# Side-chain swaps in a nanobody against a Bdellovibrionales phosphatase-domain protein

The starting design is a 116-residue nanobody (VHH) modelled against helices and adjoining loops of its target, a phosphotyrosine protein phosphatase I domain-containing protein from unclassified Bdellovibrionales. All structures and binding effects here are computed, and none is measured.

Target sequence: MKGILFLCVENHARSQMAEGLARHFLGHQNDIYSAGSKPAKRVHPMATAVMAEIGIDISGQYPKSIDTIDLSKIQLIVTLCADEECPKIPSKIRHERWAISDPSYNAKEQTNEQIRKFRKIRDSLRQLVLNLRAADQVW

Starting nanobody: EVQLQASGGGLVQAGGSLRLSCAASRSISGSYRNGWYRQAPGKQRELVASIFGGDITLYPDSVKGRFAISRDNAENTVYLQMNSLKPEDTAVYYCNTELDEYNEFWGQGTQVTVSS

Predicted complex (target, then binder):
């Protein structure tokens, strides 16, 4: 089974949603991991809520350090950082960059705006994960 | 620190209703989110309701239209109204309060059993 690692800084929003989507659509044929360089204490509650809206339950997922991941099991690393420094990765492992802005960064947003931003990122990640499924022979 | 006490569980026949309460030891009016979760035997805990600032609510499809989360800031209490209950709603129900995006506190569970 091919190992896929979704990687961002805090591993609490973007990479958690990507993990949930990938387990749902690719998990029968792939081992799915996520991690961060500075993991947060918990999954972002808006990520859990918007994922639940589409029937994908990520309540049991948790942030974790990239140092806990056995990279010898990973064939694809997907980094999700847009404007922040992503963790450094080994050059040997195939790498894709899905530049997605951190949806939790702007603390002054109203709740409706934050919900819309999380939904949009969820839906973008869903399409990107589906694209991986369609291209599974080339990565 | 916030202490939470969940109550209102019990035995109910399918089609019935229950109202769960989650009483907080201090004010929840400024909290980022309050939520309800459930865990059936042998299954992972799952989210069933969220209420965010501005009393904006989100639900998974499995309970949407049947469950309603609300809160009473004067009583520091969050409610879960459960209507049209089904046997598959049988679980231990847990509440939590998230004061901000990073800090959460959990209550003890209350058992809900729905008989056919």
């Amino acid at each position: 089974m091919k190992g896929i690692l979704f990687l961002c800084v805090e591993n609490h929003a973007r990479s958690q949603m990507a993990e949930g989507l990938a387990r749902h659509f690719l998990g029968h044929q792939n081992d799915i991991y996520s991690a961060g360089s500075k993991p947060a204490k918990r999954v972002h509650p808006m990520a859990t809520a918007v994922m639940a809206e589409i029937g994908i339950d990520i309540s049991g997922q948790y942030p974790k350090s990239i140092d806990t991941i056995d990279l010898s099991k990973i064939q694809l690393i997907v980094t999700l950082c847009a404007d922040e420094e992503c963790p450094k990765i080994p050059s040997k492992i195939r790498h894709e960059r899905w530049a997605i802005s951190d949806p939790s960064y702007n603390a002054k947003e109203q709740t409706n705006e934050q919900i819309r931003k999380f939904r949009k990122i969820r839906d973008s990640l869903r399409q990107l994960v589906l694209n991986l499924r369609a291209a599974d022979q080339v990565w | 620190e916030v202490q939470l006490q969940a109550s209102g569980g019990g035995l109910v026949q399918a089609g019935g209703s229950l109202r769960l309460s989650c009483a907080a030891s201090r004010s929840i009016s400024g909290s980022y989110r309050n939520g309800w979760y459930r865990q059936a035997p042998g299954k992972q805990r799952e989210l069933v309701a969220s209420i965010f600032g501005g009393d904006i609510t989100l639900y998974p499809d499995s309970v949407k239209g049947r469950f309603a989360i609300s809160r009473d800031n004067a009583e520091n209490t969050v409610y879960l109204q459960m209507n049209s209950l089904k046997p598959e709603d049988t679980a231990v129900y847990y509440c939590n309060t998230e004061l901000d995006e990073y800090n959460e506190f959990w209550g003890q569970g209350t058992q809900v059993t729905v008989s056919s």

Numbering runs sequentially along each chain and follows no antibody scheme. In the binder's CDR2, Phe52, Ile56 and Leu58 cover a largely nonpolar helical surface that includes target Met46, Ala49, Val50, Thr111 and Ile115. Tyr32 of CDR1 lies against target His44 and Pro45, while Glu98 and Glu104 of CDR3 form salt bridges with target Arg42. Framework Leu47 rests on target Thr48 and Ala49, and framework Pro60 on target Ala52.

Each mutant is built from and compared with the incumbent, the best design so far. All swaps are in the binder.

## Tyr32Arg/Glu101Asp/Tyr102Asp

Binder Tyr32 contacts target His44 and Pro45 and hydrogen-bonds to Gln114. Binder Glu101 hydrogen-bonds to target His44 and Gln114, and binder Tyr102 leans on target His12. The mutant is predicted to bind far more weakly than the start. It has no reliable pose, and the loss cannot be assigned to any one swap.

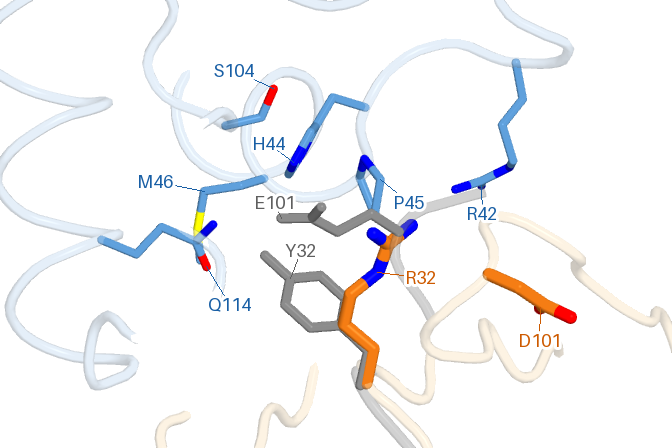
Tyr32Arg and Glu101Asp are overlaid on the earlier pose near target Arg42, His44, Pro45 and Gln114, with old side chains gray, new ones orange and target residues blue. These views use one predicted model apiece and draw its polar contacts as dashes; the text goes by what most predictions agree on, which may be fewer bonds.

## Ser50Asn/Tyr102Gln

Binder Ser50 only grazes target Ala49, while the ring of binder Tyr102 meets target His12. Predicted affinity is much lower, and the binding geometry is uncertain. Crowding by the larger asparagine or loss of the ring could be responsible.

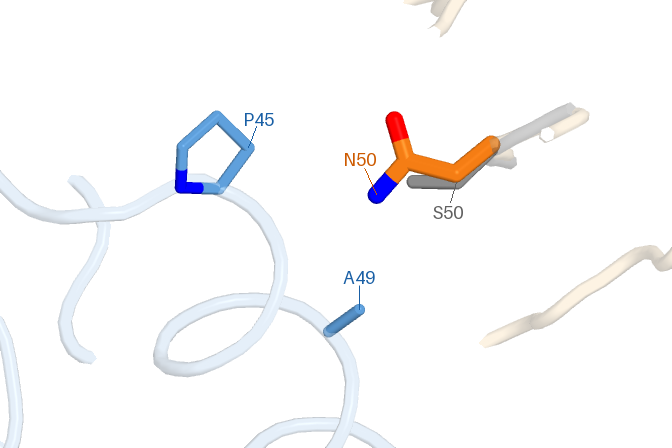
Ser50Asn is shown beside target Pro45 and Ala49.

## Tyr32Phe

This swap keeps the ring that lies on target His44 and Pro45 and removes the hydroxyl, the likely hydrogen-bond partner of target Gln114. Predicted affinity falls steeply. No dependable pose emerges, but so small a change suggests that the hydroxyl matters in the starting interface.

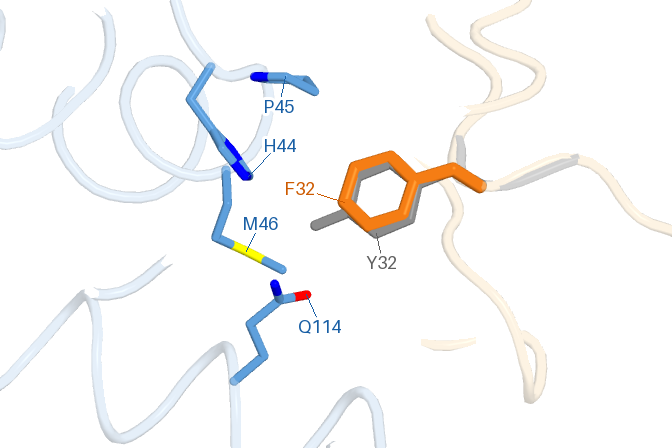
Tyr32Phe is overlaid on the earlier pose among target His44, Pro45, Met46 and Gln114.

## Phe52Trp

Binder Phe52 sits among target Met46, Ala49 and Thr111. With tryptophan there, the nanobody is predicted to bind far more weakly and cannot be placed with confidence. The larger indole may not fit where the two target helices meet.

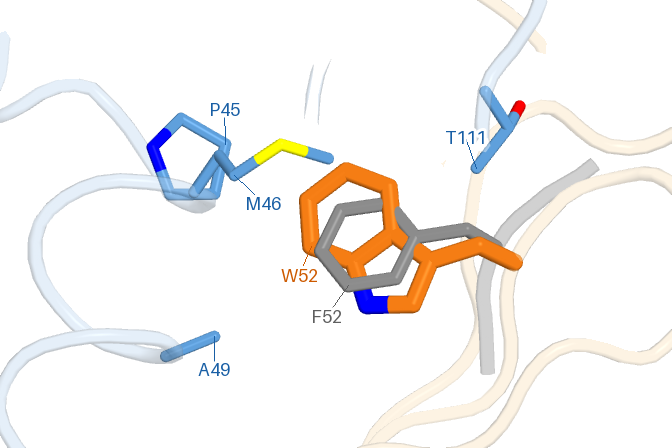
Phe52Trp is shown with target Pro45, Met46, Ala49 and Thr111.

## Ser50Gly/Ile56Met

Binder Ser50 makes marginal contact with target Ala49, and binder Ile56 rests against target Thr111, Asn112 and Ile115. The pair gives a much lower predicted affinity. New contacts cannot be read reliably. Glycine may loosen the strand, or flexible methionine may fit less well than isoleucine.

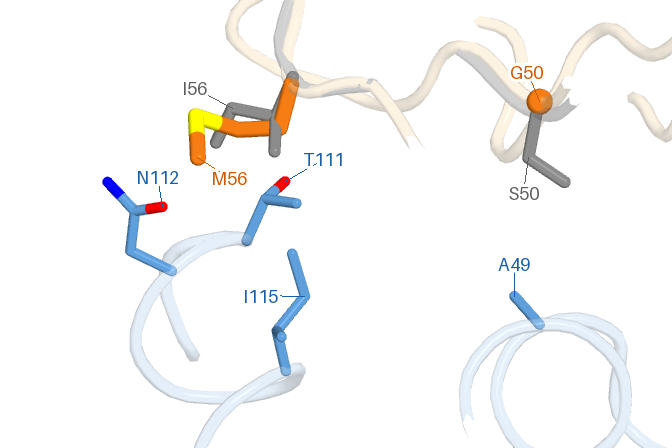
Ile56Met and Ser50Gly are laid onto the earlier pose near target Ala49, Thr111, Asn112 and Ile115.

## Tyr32Trp

Tryptophan replaces the tyrosine that covers target His44 and Pro45 and bonds to Gln114. This mutant is predicted to bind much more weakly, and its position on the target is unresolved. An indole is bulkier and holds its hydrogen-bond donor elsewhere, which the surrounding starting residues may not accommodate.

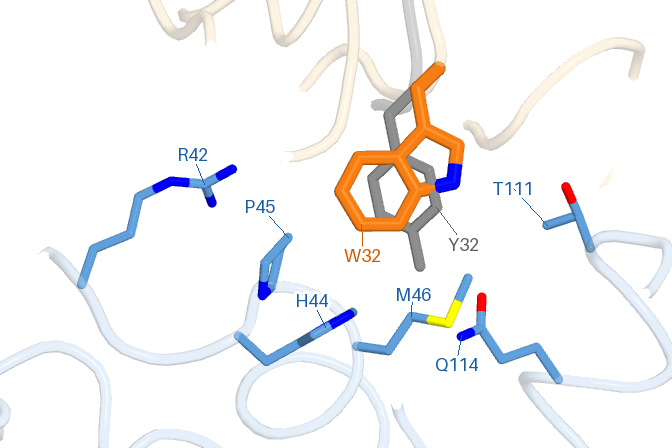
Tyr32Trp is shown among target His44, Pro45, Met46 and Gln114.

## Gly53Lys/Leu58Lys/Glu98Leu

The backbone of binder Gly53 hydrogen-bonds to target Thr111, and binder Leu58 touches target Ala49, Val50 and Glu53. Binder Glu98 pairs with target Arg42 and contacts Pro45. Predicted affinity is far lower, with no trustworthy pose. Placing a charge on a mostly nonpolar patch and removing a salt bridge are both plausible costs.

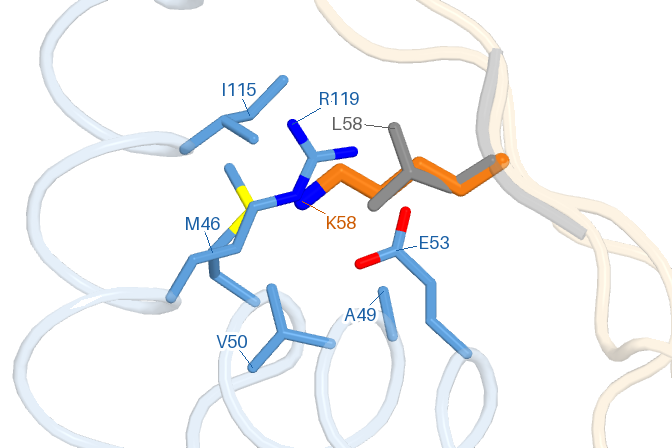
Leu58Lys is overlaid on the earlier pose near target Ala49, Val50, Glu53 and Ile115.

## Phe52Thr

A small polar side chain replaces the ring lying against target Met46, Ala49 and Thr111. The mutant is predicted to bind far more weakly, so the start remains the incumbent. Its contacts are uncertain, but threonine probably leaves much of this nonpolar surface uncovered.

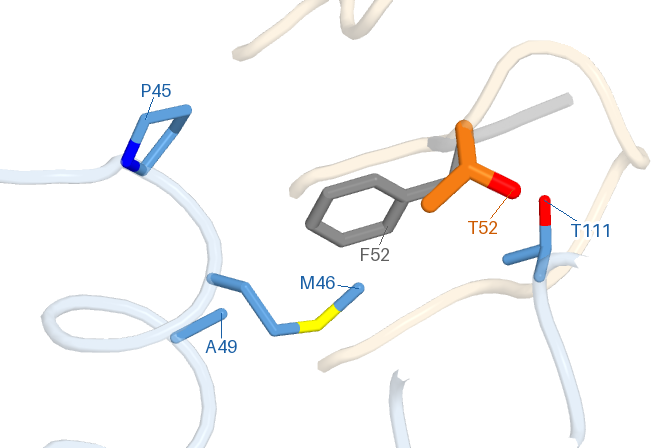
Phe52Thr is laid onto the earlier pose beside target Pro45, Met46, Ala49 and Thr111.

## Tyr32Trp/Arg33Met/Gly53Arg

Binder Tyr32 engages target His44, Pro45 and Gln114, binder Arg33 just brushes target Pro45, and binder Gly53 bonds through its backbone to target Thr111. Predicted affinity is higher, and all three swaps pass into the new incumbent.

Trp32 lies on target His44 and Pro45 without the bond to Gln114. Met33 settles against target Pro45, and Arg53 keeps the backbone bond. Binder Glu101 loses its contacts with target His44 and Gln114. Because Tyr32Trp alone is strongly unfavorable, one or both companions evidently change the balance. Replacing a positive charge with a nonpolar contact at target Pro45 is one possible reason.

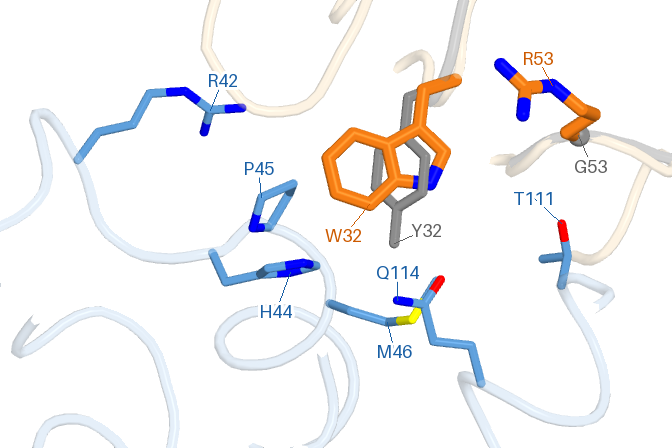
Tyr32Trp and Gly53Arg are shown with target His44, Pro45, Thr111 and Gln114.

## Glu98Asp/Tyr102Arg

In the incumbent, Glu98 lies against target Arg42 in a salt bridge, and binder Tyr102 scarcely reaches that arginine. The mutant is predicted to bind far more tightly, and both swaps are carried forward.

Asp98 keeps the salt bridge with a shorter side chain, while Arg102 remains peripheral. Elsewhere, binder Trp32 gains contact with target Met46 and a hydrogen bond to Gln114, and binder Leu47 gains a backbone hydrogen bond to target Ser59. These distant gains suggest that the whole nanobody seats better, though neither swap can be credited alone.

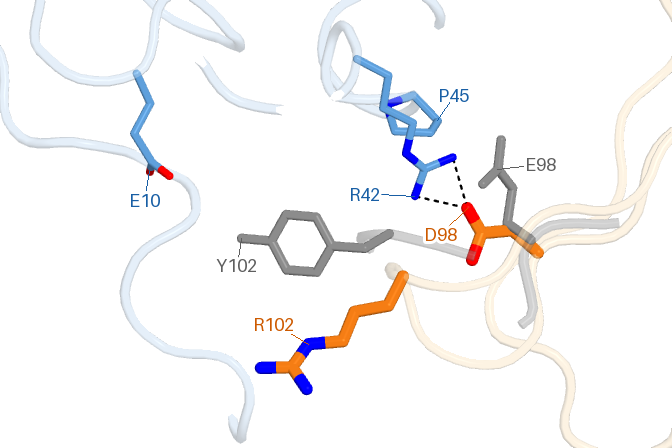
Glu98Asp and Tyr102Arg are shown near target Glu10, Arg42 and Pro45.

## Ile56Gln

Binder Ile56 contacts target Thr111, Asn112 and Ile115. With glutamine, predicted affinity is higher, and this mutant becomes the incumbent.

Gln56 retains those contacts and adds a hydrogen bond to target Thr111, which also gains one from the backbone of binder Gly54. Glutamine appears to suit this partly polar site because its methylene groups can lie on the helix while its amide finds a partner.

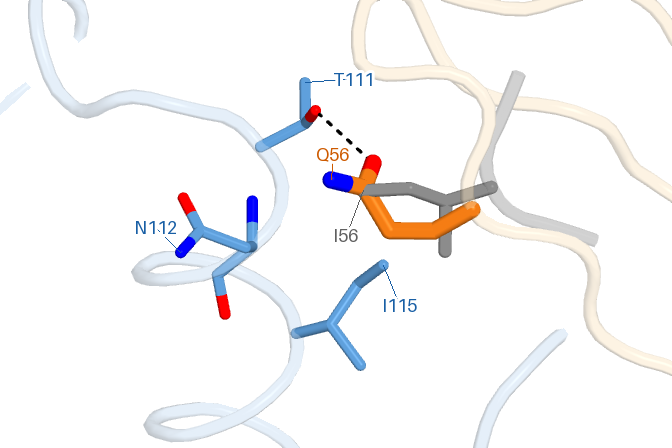
Ile56Gln is shown against target Thr111, Asn112 and Ile115.

## Trp32Ser/Gln56Thr/Glu104Asp

Binder Trp32 spans target His44, Pro45 and Met46 and bonds to Gln114. Binder Gln56 bonds to target Thr111 and touches Asn112 and Ile115, while binder Glu104 pairs with target Arg42. Predicted affinity drops sharply, and the swaps are not kept.

Ser32 makes no lasting contact. Thr56 touches target Ile115 and bonds to Asn112 instead of Thr111, while Asp104 preserves the salt bridge. Backbone bonds from binder Gly54 and Asp61 to the target disappear, although other contacts form, including binder Phe52 on target Pro45. Losing the indole is a likely cost, possibly compounded by the change at position 56.

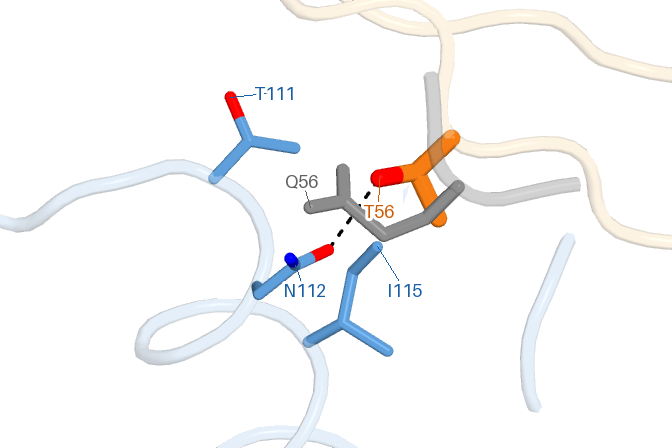
Gln56Thr is shown beside target Thr111, Asn112 and Ile115.

## Leu58Phe/Glu101Leu

Binder Leu58 nestles among target Ala49, Val50, Glu53 and Ile115. In this incumbent, binder Glu101 again hydrogen-bonds to target His44 and Gln114 and makes a backbone bond with Arg42. The mutant is predicted to bind much more weakly and has no well-defined pose. The ring may crowd the helices, and leucine cannot supply the side-chain hydrogen bonds of glutamate.

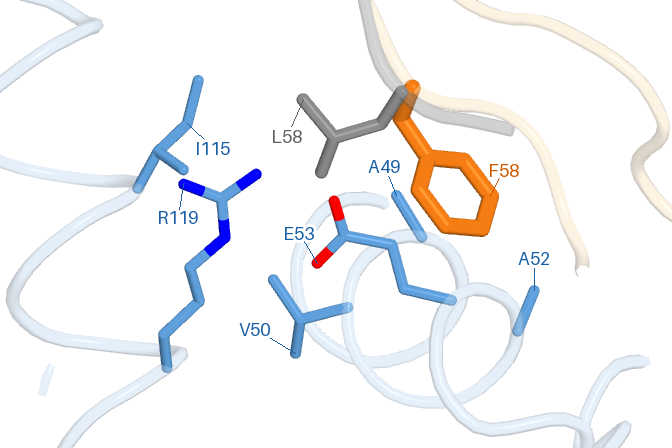
Leu58Phe is overlaid on the earlier pose among target Ala49, Val50, Glu53 and Ile115.

## Leu58Ile

An isomer replaces the leucine that meets target Ala49, Val50, Glu53 and Ile115. Predicted affinity is essentially unchanged, and the incumbent keeps leucine. Ile58 holds these contacts except the one with target Val50, and the backbone bond between binder Asp61 and target Ala52 is lost. The site seems to tolerate different branching when size and nonpolar character are preserved.

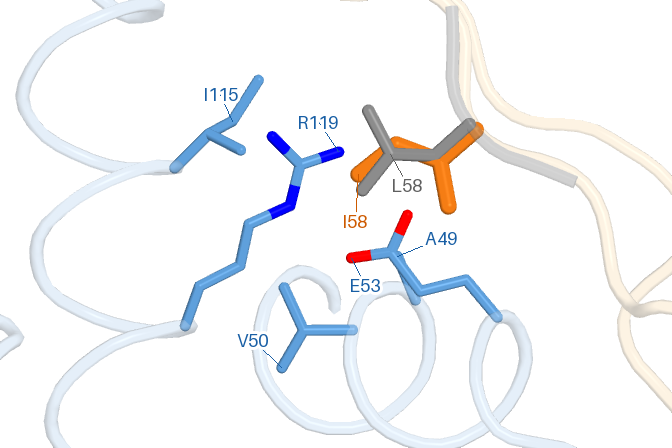
Leu58Ile is shown with target Ala49, Val50, Glu53 and Ile115.

## Phe52Ile/Leu58Arg/Tyr59Phe

Binder Phe52 covers target Met46, Ala49, Thr111 and Ile115, next to binder Leu58 on the patch around target Val50. Binder Tyr59 only skims target Ala52 and Glu53. Predicted affinity is far lower, and no credible pose results. Losing the ring at 52 or adding charge at 58 seems a likelier cause than the peripheral swap at 59.

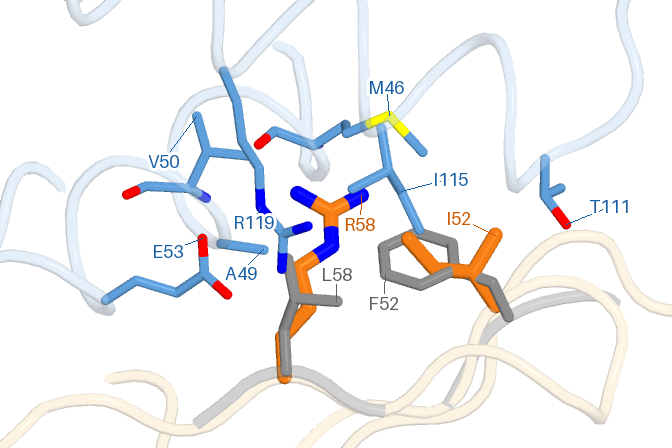
Leu58Arg and Phe52Ile are laid onto the earlier pose near target Met46, Ala49, Val50, Glu53 and Ile115.

## Gln56Val

Binder Gln56 hydrogen-bonds to target Thr111 and lies along Asn112 and Ile115. The valine mutant is predicted to bind more weakly, so glutamine stays.

Val56 still touches target Thr111 and Ile115 but loses the hydrogen bond and the Asn112 contact. Binder Phe52 parts from target Ile115, and the backbone bond to target Thr111 shifts from binder Gly54 to Arg53. This supports the inference that reach and a polar tip help at position 56.

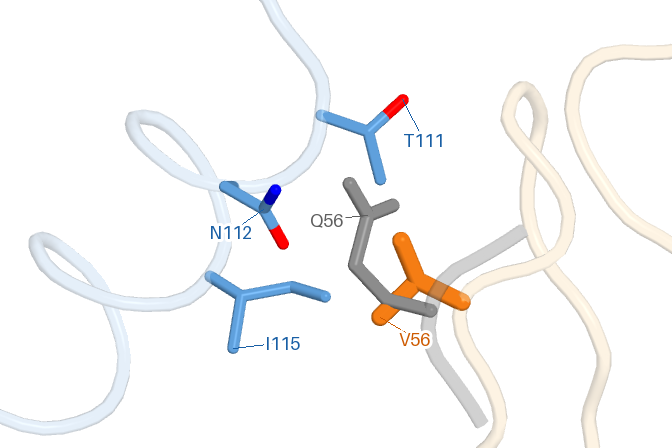
Gln56Val is shown against target Thr111, Asn112 and Ile115.

## Phe52His/Asp98Ser/Glu101Arg

Binder Phe52 occupies the nonpolar surface around target Met46, binder Asp98 pairs with target Arg42, and binder Glu101 bonds to target Arg42, His44 and Gln114. The mutant is predicted to bind far more weakly and is set aside. Its pose is unreliable, but a more polar ring, a lost salt bridge and a positive charge near target Arg42 could each contribute.

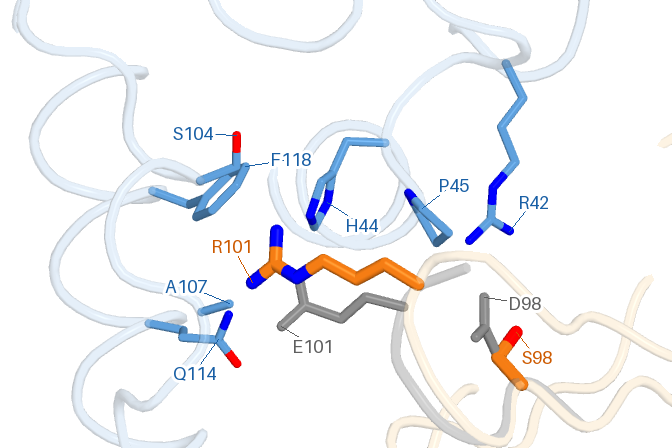
Glu101Arg and Asp98Ser are overlaid on the earlier pose near target Arg42, His44, Pro45 and Gln114.

## The resulting design: Tyr32Trp/Arg33Met/Gly53Arg/Ile56Gln/Glu98Asp/Tyr102Arg

The best design overall is the incumbent established by Ile56Gln. It is predicted to bind far more tightly than the start, and its interface is modelled with confidence.

Final sequence: EVQLQASGGGLVQAGGSLRLSCAASRSISGSWMNGWYRQAPGKQRELVASIFRGDQTLYPDSVKGRFAISRDNAENTVYLQMNSLKPEDTAVYYCNTDLDERNEFWGQGTQVTVSS

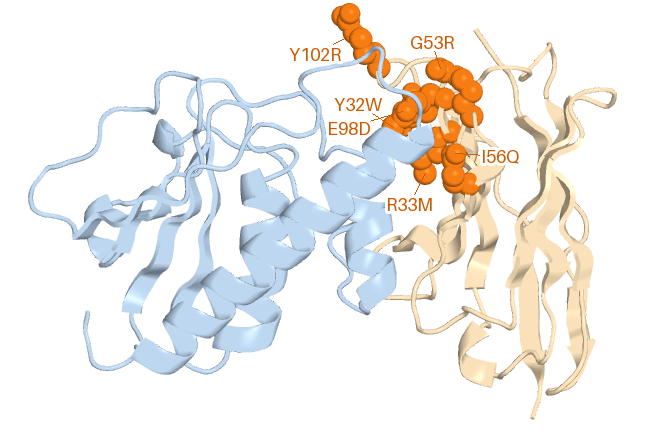
The final complex is shown with the target pale blue, the binder pale orange and the side chains that differ from the start as orange spheres.

## What the target favors

On the helical surface formed by target Met46, Ala49, Val50 and Ile115, the predictions favor phenylalanine at binder position 52 and leucine or isoleucine at 58. Beside target Thr111, they prefer glutamine at 56 to isoleucine or valine.

Over target His44 and Pro45, they favor an aromatic residue at binder position 32 that can also hydrogen-bond to target Gln114. The choice depends on context: tyrosine suits the start, and tryptophan is favored only in designs that also carry Met33 and Arg53. Around target Arg42 and His44, the favored designs keep acidic residues at binder positions 98, 101 and 104, although no single swap tests these.

The predictions argue against making position 52 larger or much smaller, and against removing the hydroxyl from Tyr32. With less certainty, because the swaps come in groups, they also disfavor a small or charged residue at 32, a positive or aromatic one at 58, and loss of the CDR3 acids facing target Arg42 and His44.